A binder for this site on yeast LSm6, a U6 snRNA-associated Sm-like protein, faces an awkward chemical mixture. The surface is mostly β-strand, with hydrophobic side chains scattered among polar ones and a glutamate directly beside a lysine. A charge that attracts one of those neighbors risks repelling the other.

Target sequence: MDTEEQKKTTNSVANYLSGITSSPVIVKLNNGFEYHGILSSIDGFMNIVLEKCSEQVGSKVVKNYNELFLRGNNVMYISQA

Starting antibody Fv: VH: QVQLVQSGAEVKKPGASVKVSCKASGYNFADYFINWVRQAPGQGLEWMGWIYPKLRNTDYAQKVQGRVTMTADTSTSTAYMDLRSLRSDDTAVYYCAREVERRPKEGMDVWGQGTTVTVSS VL: DIVMTQTPLSLSVTPGQPASISCKSSQSLVSLTGRTLLYWYLQKPGQPPQLLIYEVSNRFSGVPDRFSGSGSGTDFTLKISRVEAEDVGIYYCMQDREVPQTFGQGTKVEIK

Predicted complex (target, then binder):
């Protein structure tokens, strides 16, 4: 059954995404900027909402955001911090 | 049980500095934000800033930006707030408060007992 | 900065009677994820603040069900259905939508 296999696969991905939601993460953008914050939301297109995050270039903090939306097409990777 | 215990009262002169400590117990200190909130005599609550001990990142209220440094020592589970160039209007009770950022986001659920800082000539 | 305006600033209540506190924000408190980041704290005499209500209407653990929060967007209300002696203190609303986090001026609740 496609539904049961999709549920199992979706549960594994959803379990992973749920496991990193509300966790500290690092999001690297294609332009080299890094965003260190709390993952509030992520979708299948890598559109990301971060909370209480700092924008960094190298190791230098450039700006803080209480809430920030990052477009998925600009995201190189996301990792747990 | 989850607890935040702050350092004792301080009396300071204008121009001095004060460093207030906030020792956490009963939970994983690195994983929760620590906020600092102050309350001048007879007045309301004023947020000063937060530190996230795991990443050591901070954000400060503009009013105290440049005079405050918030740090954390994860090996002793202790947060610190260092306020410099003290003025008489810095006289207040200073609270540390743990913030829950994971779901449910319950806000500042545990508060220290407060530290009275008096700045007088 | 988001300004939080509470009314009334003081109220005196006969024991067992209801109390209602209004909190208005100068901007919407709705986040990008659709949550409304409005919180209520109680500061009893001589004590640090304690959390009562998170995200508009959710009671924190151990908070009696006579406390209820409601509202949306910029207009919020804390209600106490029957005020008891231990409810005396100063009630603050707070927003966590943007930095700096800001509190209302406080509402002092007294008996009688």
């Amino acid at each position: 059954m496609d539904t049961e296999e999709q549920k199992k696969t979706t549960n594994s991905v959803a379990n992973y995404l749920s496991g990193i939601t509300s966790s500290p993460v690092i999001v690297k953008l294609n332009n080299g900027f890094e965003y260190h914050g709390i993952l509030s939301s992520i979708d299948g297109f890598m559109n990301i909402v971060l909370e209480k995050c700092s924008e960094q270039v190298g190791s230098k903090v450039v700006k803080n955001y209480n809430e920030l939306f990052l477009r998925g097409n600009n995201v190189m990777y996301i990792s747990q911090a | 049980q989850v607890q935040l215990v702050q350092s004792g009262a301080e009396v300071k002169k204008p121009g001095a500095s004060v460093k207030v400590s906030c020792k956490a117990s009963g939970y994983n200190f690195a994983d929760y934000f620590i906020n600092w909130v102050r309350q001048a005599p007879g007045q309301g609550l004023e947020w000063m800033g937060w530190i996230y001990p795991k990443l050591r990142n901070t954000d400060y209220a503009q009013k105290v930006q440049g005079r405050v440094t918030m740090t954390a020592d994860t090996s002793t589970s202790t947060a610190y707030m260092d306020l410099r160039s003290l003025r008489s209007d810095d006289t207040a009770v200073y609270y540390c408060a743990r913030e829950v950022e994971r779901r449910p986001k319950e806000g500042m659920d545990v508060w220290g007992q407060g530290t009275t800082v008096t700045v007088s000539s | 900065d988001i300004v939080m305006t509470q009314t009334p600033l003081s109220l005196s209540v006969t024991p067992g009677q209801p109390a209602s506190i209004s909190c208005k924000s100068s901007q919407s408190l709705v986040s990008l994820t659709g949550r409304t980041l409005l919180y209520w704290y109680l500061q009893k005499p001589g004590q640090p603040p304690q959390l009562l209500i998170y995200e508009v209407s959710n009671r924190f653990s151990g908070v009696p069900d006579r406390f209820s929060g409601s509202g949306s967007g910029t207009d919020f209300t804390l209600k106490i259905s029957r005020v008891e002696a231990e409810d005396v203190g100063i009630y603050y609303c707070m927003q966590d939508r943007e930095v700096p986090q800001t509190f209302g001026q406080g509402t002092k609740v007294e008996i009688k």

All structures and binding outcomes here were computed, and none was measured. Numbering runs sequentially along each chain. Binder residues carry VH or VL, and the rest belong to the target. A script chose the swaps, applying them to the best design so far, called the working design.

## Design 1: VH R102T and VL L32G

VH Arg102 grazed Ser22, while VL Leu32 lay against Glu67 and hydrogen-bonded to it through the backbone. Per the model, the swaps probably impaired recognition severely, and they were dropped. No reliable pose emerged to show why, although glycine may have cost packing and loosened the loop.

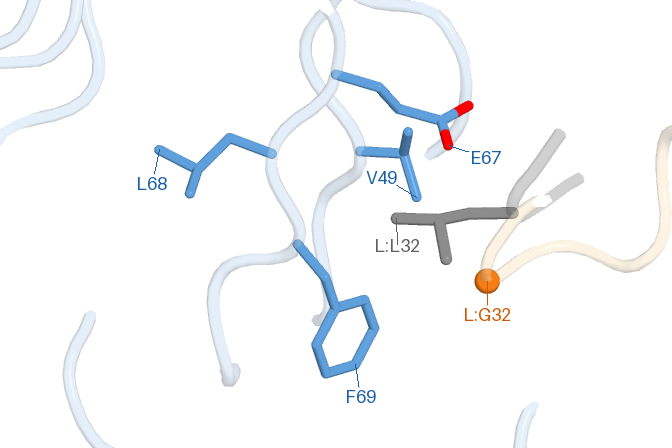
VL L32G near target Val49, Glu67, Leu68 and Phe69, with the old side chain gray, the new residue orange and the target blue. In every panel, a dashed line is a polar contact in that particular model; the text goes by what most predictions agree on, which may be fewer bonds.

## Design 2: VH E101Y

In CDR-H3, VH Glu101 formed a salt bridge with Lys52 but sat near the like-charged Glu51. Versus the working design, the variant was predicted to bind about equally well and was not kept. Tyrosine rested on Ile38 and hydrogen-bonded to Glu51, perhaps just repaying the lost bridge.

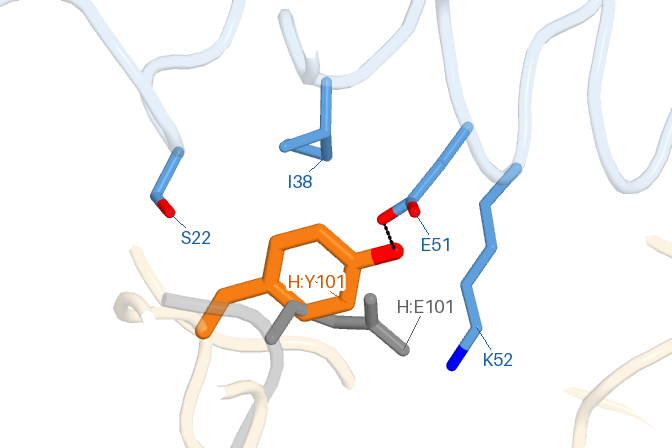
VH E101Y near target Ser22, Ile38, Glu51 and Lys52.

## Design 3: VH K105H and VL R97Y

VH Lys105 formed a salt bridge with Glu51. VL Arg97 formed another with Glu67, plus a backbone hydrogen bond to Asn66. In the model, the swaps seemed highly unfavorable to binding and were discarded. The pose was uncertain, but removing positive partners from both glutamates was a plausible cause.

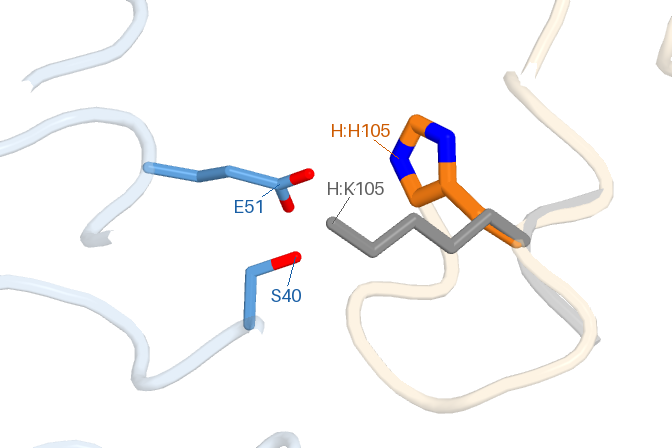
VH K105H laid onto the earlier pose, near target Ser40 and Glu51.

## Design 4: VH Y32S

VH Tyr32, in CDR-H1, had no lasting contact with the target. The model suggested that recognition probably stayed intact, and the working design stood. Serine made no steady contact either, so this side chain apparently mattered little, despite some added packing by CDR-H3.

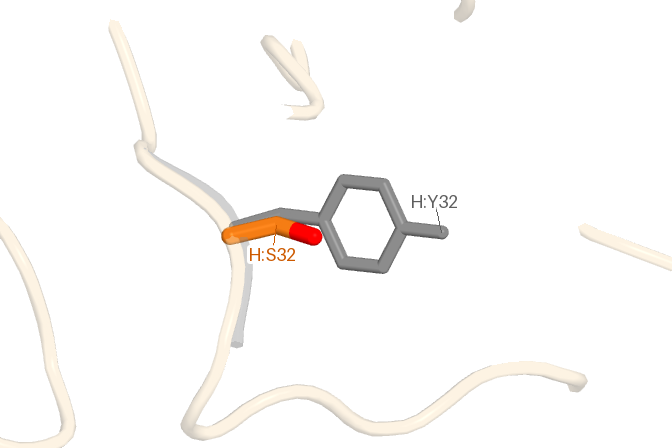
VH Y32S, with no target residue close enough to draw.

## Design 5: VH V100I/E101Y

VH Val100 had no steady target contact, and VH Glu101 still paired with Lys52 beside Glu51. This variant was predicted to bind better and became the working design.

Tyrosine now spread across Pro24, Gly37, Ile38 and Lys52 and hydrogen-bonded to the Lys52 backbone, taking over packing from VH Phe33 and VH Tyr52. VH Arg103 gained a backbone-to-backbone bond with Ser22. Since tyrosine alone had been neutral, isoleucine may have helped by shaping the loop, though it made no steady target contact itself.

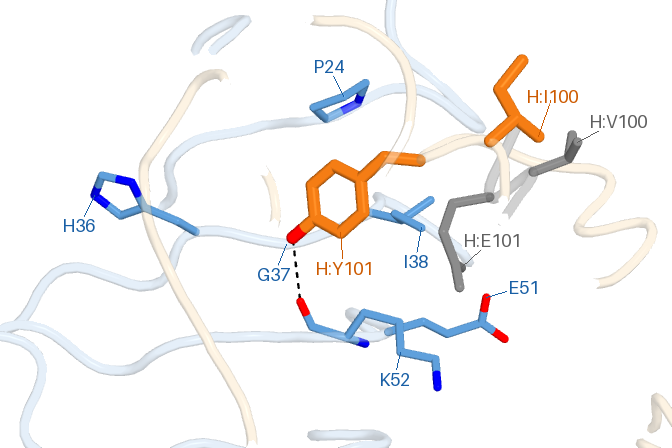
VH V100I/E101Y near target Pro24, Gly37, Ile38 and Lys52, with the old binder laid onto the new pose.

## Design 6: VH F33V and VL D96G

VH Phe33 leaned on Lys52, while VL Asp96 made a salt bridge to it and a backbone bond to Asn66. The swaps seemed inconsequential for computed binding and were not adopted. Valine still reached Lys52 and glycine kept the backbone bond. VH Tyr52 returned to Pro24 and Ile38, possibly offsetting the lost bridge and reduced contact from VH Tyr101.

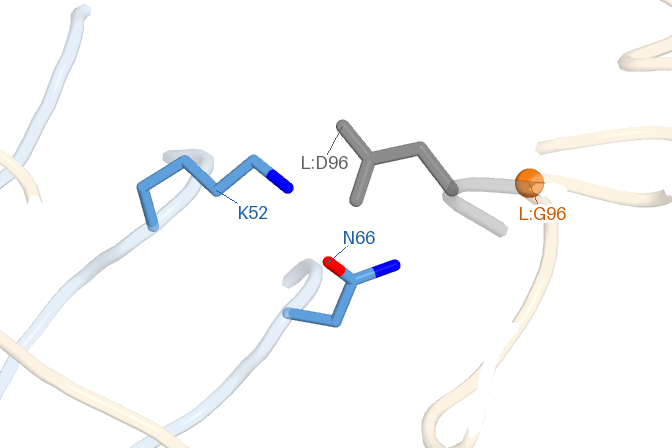
VL D96G near target Lys52 and Asn66.

## Design 7: VH L55N/T58L

In CDR-H2, VH Leu55 rested against His36, and VH Thr58 made a backbone bond to Asn64. Per the model, recognition was probably unchanged, so the working design stayed. Asparagine only brushed His36, suggesting that this packing was dispensable. Leucine preserved the Asn64 bond, which needed no particular side chain.

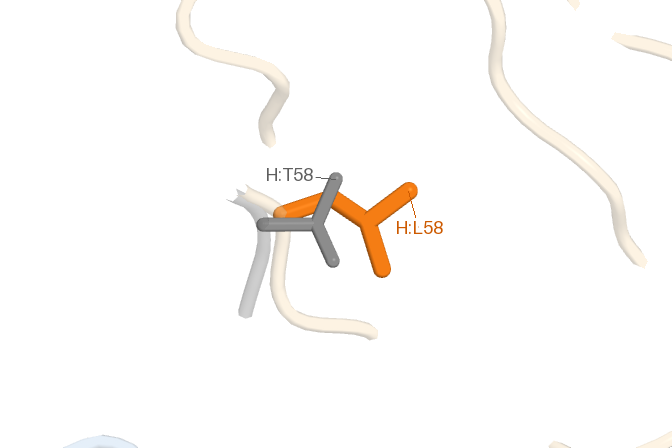
VH T58L, with no target residue close enough to draw.

## Design 8: VH N57L/Y101M

VH Asn57 touched Ser54, and VH Tyr101 covered the patch around Ile38. Predicted binding fell below that of the working design, and the pair was dropped. Leucine still met Ser54, whereas methionine kept only Pro24 and Ile38. Losing the ring and its bond to Lys52 was a likely cause, though neither swap was tested alone.

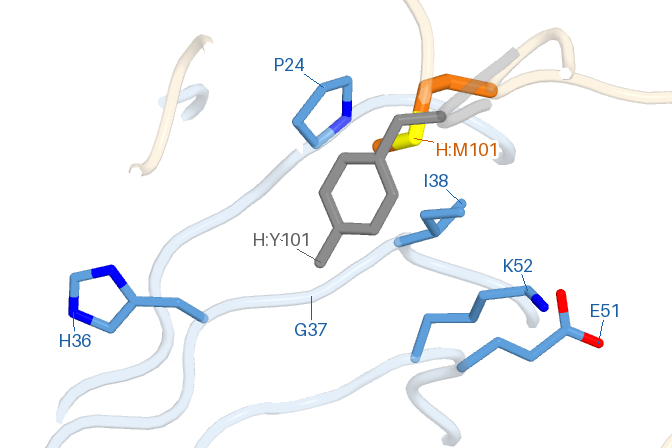
VH Y101M near target Pro24, Gly37, Ile38 and Lys52.

## Design 9: VH K105R

By now, VH Lys105 lay against Ile38 and near the like-charged Lys52, without its original salt bridge. The swap seemed favorable to modelled binding and was carried forward. Arginine kept both neighbors and restored the bridge to Glu51, while VL Thr33 gained a hydrogen bond to Ser40. Arginine's longer reach and broad charged tip probably made the glutamate easier to engage.

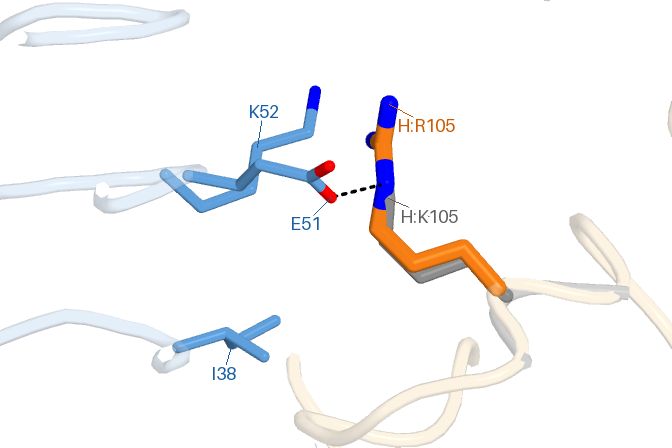
VH K105R near target Ile38, Glu51 and Lys52.

## Design 10: VH Y101F/R105V

VH Tyr101 bonded to the Lys52 backbone, VH Arg105 paired with Glu51, and both touched Ile38. According to the model, the swaps probably impaired recognition, so neither stayed. Phenylalanine, lacking the hydroxyl, kept only packing against Ile38 and Lys52, and valine lost steady contact. Either missing polar interaction could have contributed.

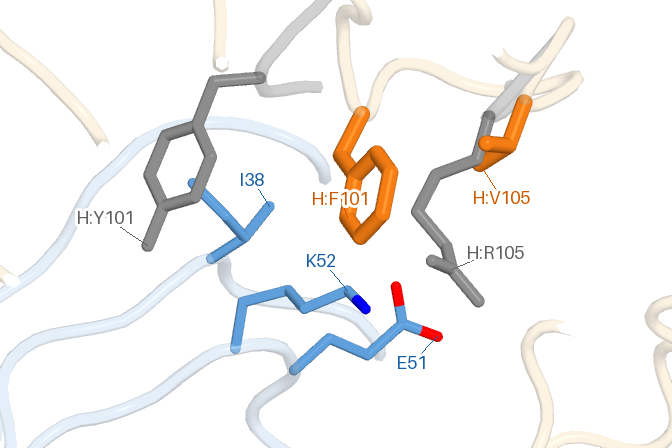
VH Y101F/R105V near target Ile38, Glu51 and Lys52, with the old binder laid onto the new pose.

## Design 11: VH K54V and VL R97H

VH Lys54 skimmed Ala81, and VL Arg97, in CDR-L3, engaged Asn66 and Glu67. The variant was expected to bind worse than the working design and was set aside. Valine made no lasting contact, and histidine kept only the backbone bond to Asn66. Being shorter and mostly neutral, histidine probably could not replace the Glu67 salt bridge, although VH Tyr101 also lost its hold on Lys52.

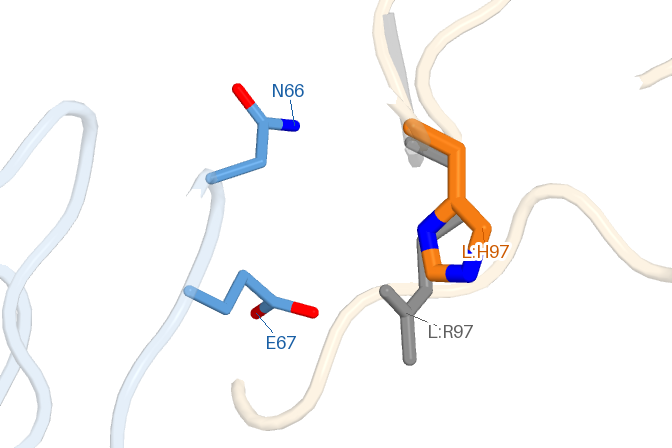
VL R97H near target Asn66 and Glu67.

## Design 12: VH R105D and VL L32V

VH Arg105 bridged to Glu51, while VL Leu32 nestled against Val49 and Glu67. The pair appeared unfavorable to predicted binding and was rejected. Aspartate made no steady contact, plausibly being too short and repelled by Glu51. The smaller valine retained Glu67 but lost Val49, so both swaps may have hurt.

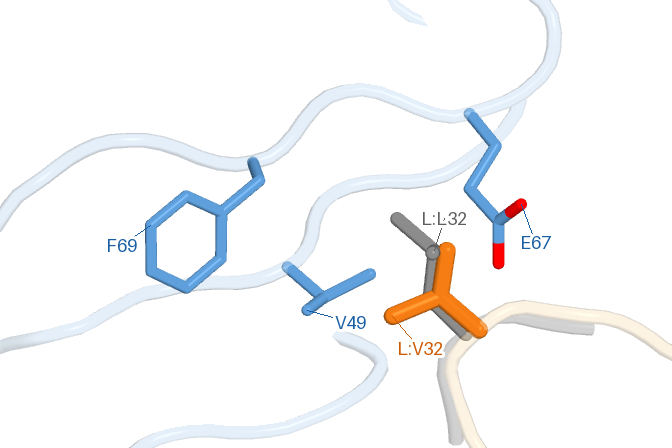
VL L32V near target Val49, Glu67 and Phe69.

## Design 13: VH R105P and VL T33S

VH Arg105 contacted Ile38 and Glu51. VL Thr33, in CDR-L1, bonded to Ser40 and touched Val49. Per the model, recognition probably suffered greatly, and the swaps were discarded. Proline lost steady contact and serine only skimmed the surface. Beyond removing a salt bridge, proline may have distorted CDR-H3, while serine lacked threonine's methyl group for packing.

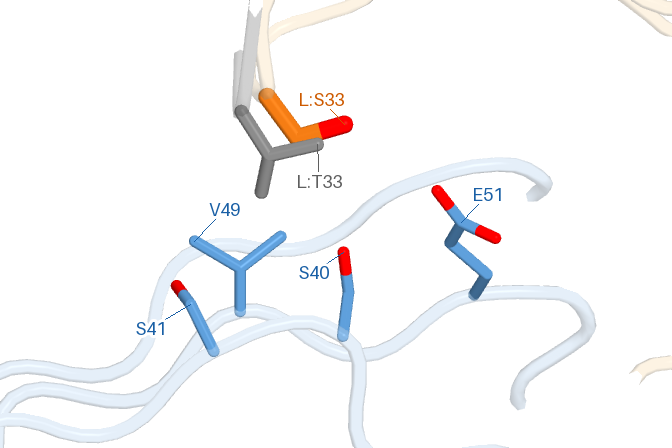
VL T33S near target Ser40, Ser41, Val49 and Glu51.

## Design 14: VH Y101G and VL S31E

VH Tyr101 spanned the Ile38 patch, whereas VL Ser31 just reached Glu67. Versus the working design, computed binding was worse, and neither swap was kept. Glycine hardly met Pro24 and Ile38, and the new glutamate sat near Glu51 and Glu67. Lost packing and charge repulsion were both plausible penalties.

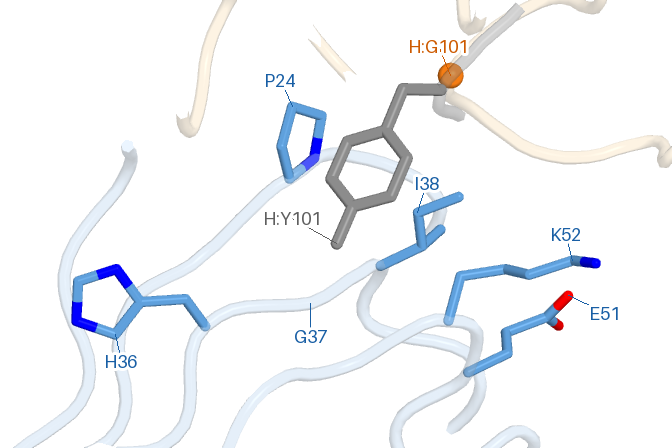
VH Y101G near target Pro24, Gly37, Ile38 and Lys52.

## Design 15: VH Y101Q

VH Tyr101, which touched Pro24, Gly37, Ile38 and Lys52, was now changed alone. Glutamine seemed unfavorable to binding in the model, so tyrosine stayed. Only the Ile38 contact survived, suggesting that a flexible polar chain could not stand in for a broad, hydroxyl-tipped ring.

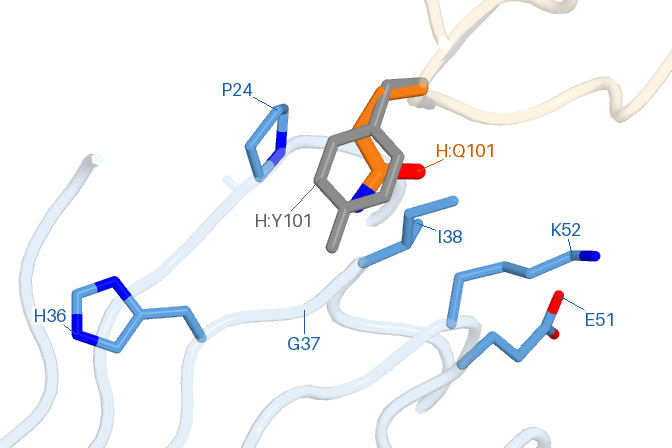
VH Y101Q near target Pro24, Gly37, Ile38 and Lys52.

## Design 16: VH L55P and VL Q101L

VH Leu55 lay against His36, and VL Gln101 brushed Lys52 and Asn66. The model indicated that recognition probably remained intact, and the working design was retained. Proline grazed His36, leucine grazed Lys52, and VH Asn57 lost a hydrogen bond to Ser54. Both swapped positions appeared peripheral enough to tolerate change.

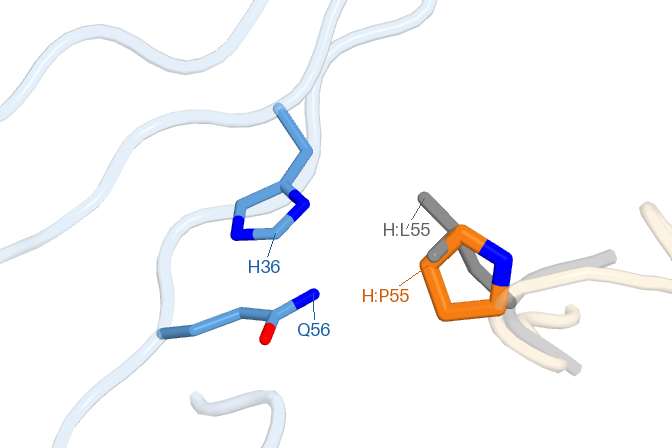
VH L55P near target His36 and Gln56.

## Design 17: VL R35Y/V99T

VL Arg35, originally paired with Glu51, no longer had a steady target contact, and VL Val99 rested on Asn66. The variant was predicted to bind better than the working design and replaced it.

Tyrosine only brushed Ser40, as threonine did Asn66, so their own contacts did not explain the gain. The effect may have been indirect: VH Trp50 and VH Asn57 gained contacts with Asn64, and VH Tyr101 bonded to the Gly37 backbone, although VH Arg103 let go of Ile38 and Ser40.

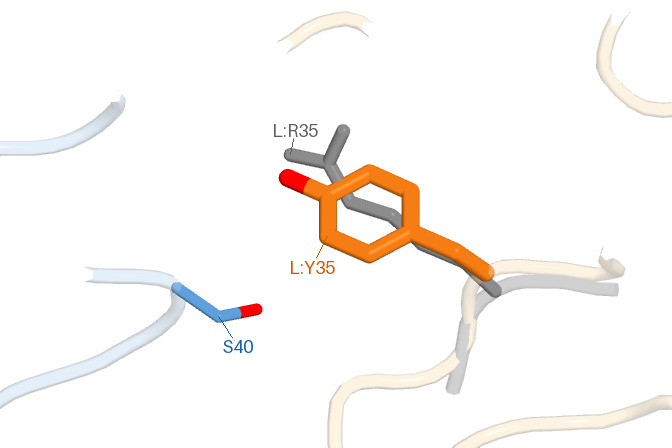
VL R35Y near target Ser40.

## What the target wants

Design 17 was the overall best, combining VH V100I/E101Y/K105R with VL R35Y/V99T. It was predicted to bind far better than the start, with a confidently modelled interface.

Final sequence: VH: QVQLVQSGAEVKKPGASVKVSCKASGYNFADYFINWVRQAPGQGLEWMGWIYPKLRNTDYAQKVQGRVTMTADTSTSTAYMDLRSLRSDDTAVYYCAREIYRRPREGMDVWGQGTTVTVSS VL: DIVMTQTPLSLSVTPGQPASISCKSSQSLVSLTGYTLLYWYLQKPGQPPQLLIYEVSNRFSGVPDRFSGSGSGTDFTLKISRVEAEDVGIYYCMQDRETPQTFGQGTKVEIK

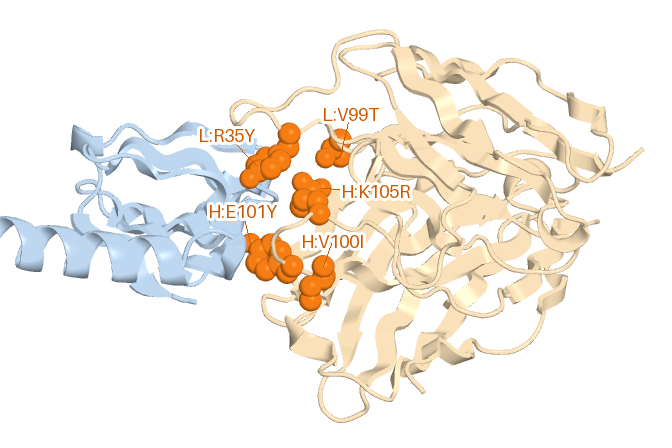
The final complex, with the target pale blue, the binder pale orange and the changed side chains as orange spheres.

The predictions favor an interface centered on CDR-H3. At VH 101 they prefer tyrosine, with isoleucine beside it at VH 100, to cover Pro24 and Ile38 and bond to the backbones of His36, Gly37 and Lys52. At VH 105 they prefer arginine, which joins VH Arg103 in pairing with Glu51.

Evidence for the light chain comes only from paired swaps. It favors arginine at VL 97 for Glu67, leucine at VL 32 for packing there, threonine at VL 33 for Ser40 and Val49, and VL Tyr35 together with VL Thr99. VH 32, 55 and 58 appear tolerant.

The predictions argue against giving up the ring or hydroxyl at VH 101, removing positive charge at VH 105 or VL 97, trimming VL 32 or 33, and adding an acid near Glu51 and Glu67.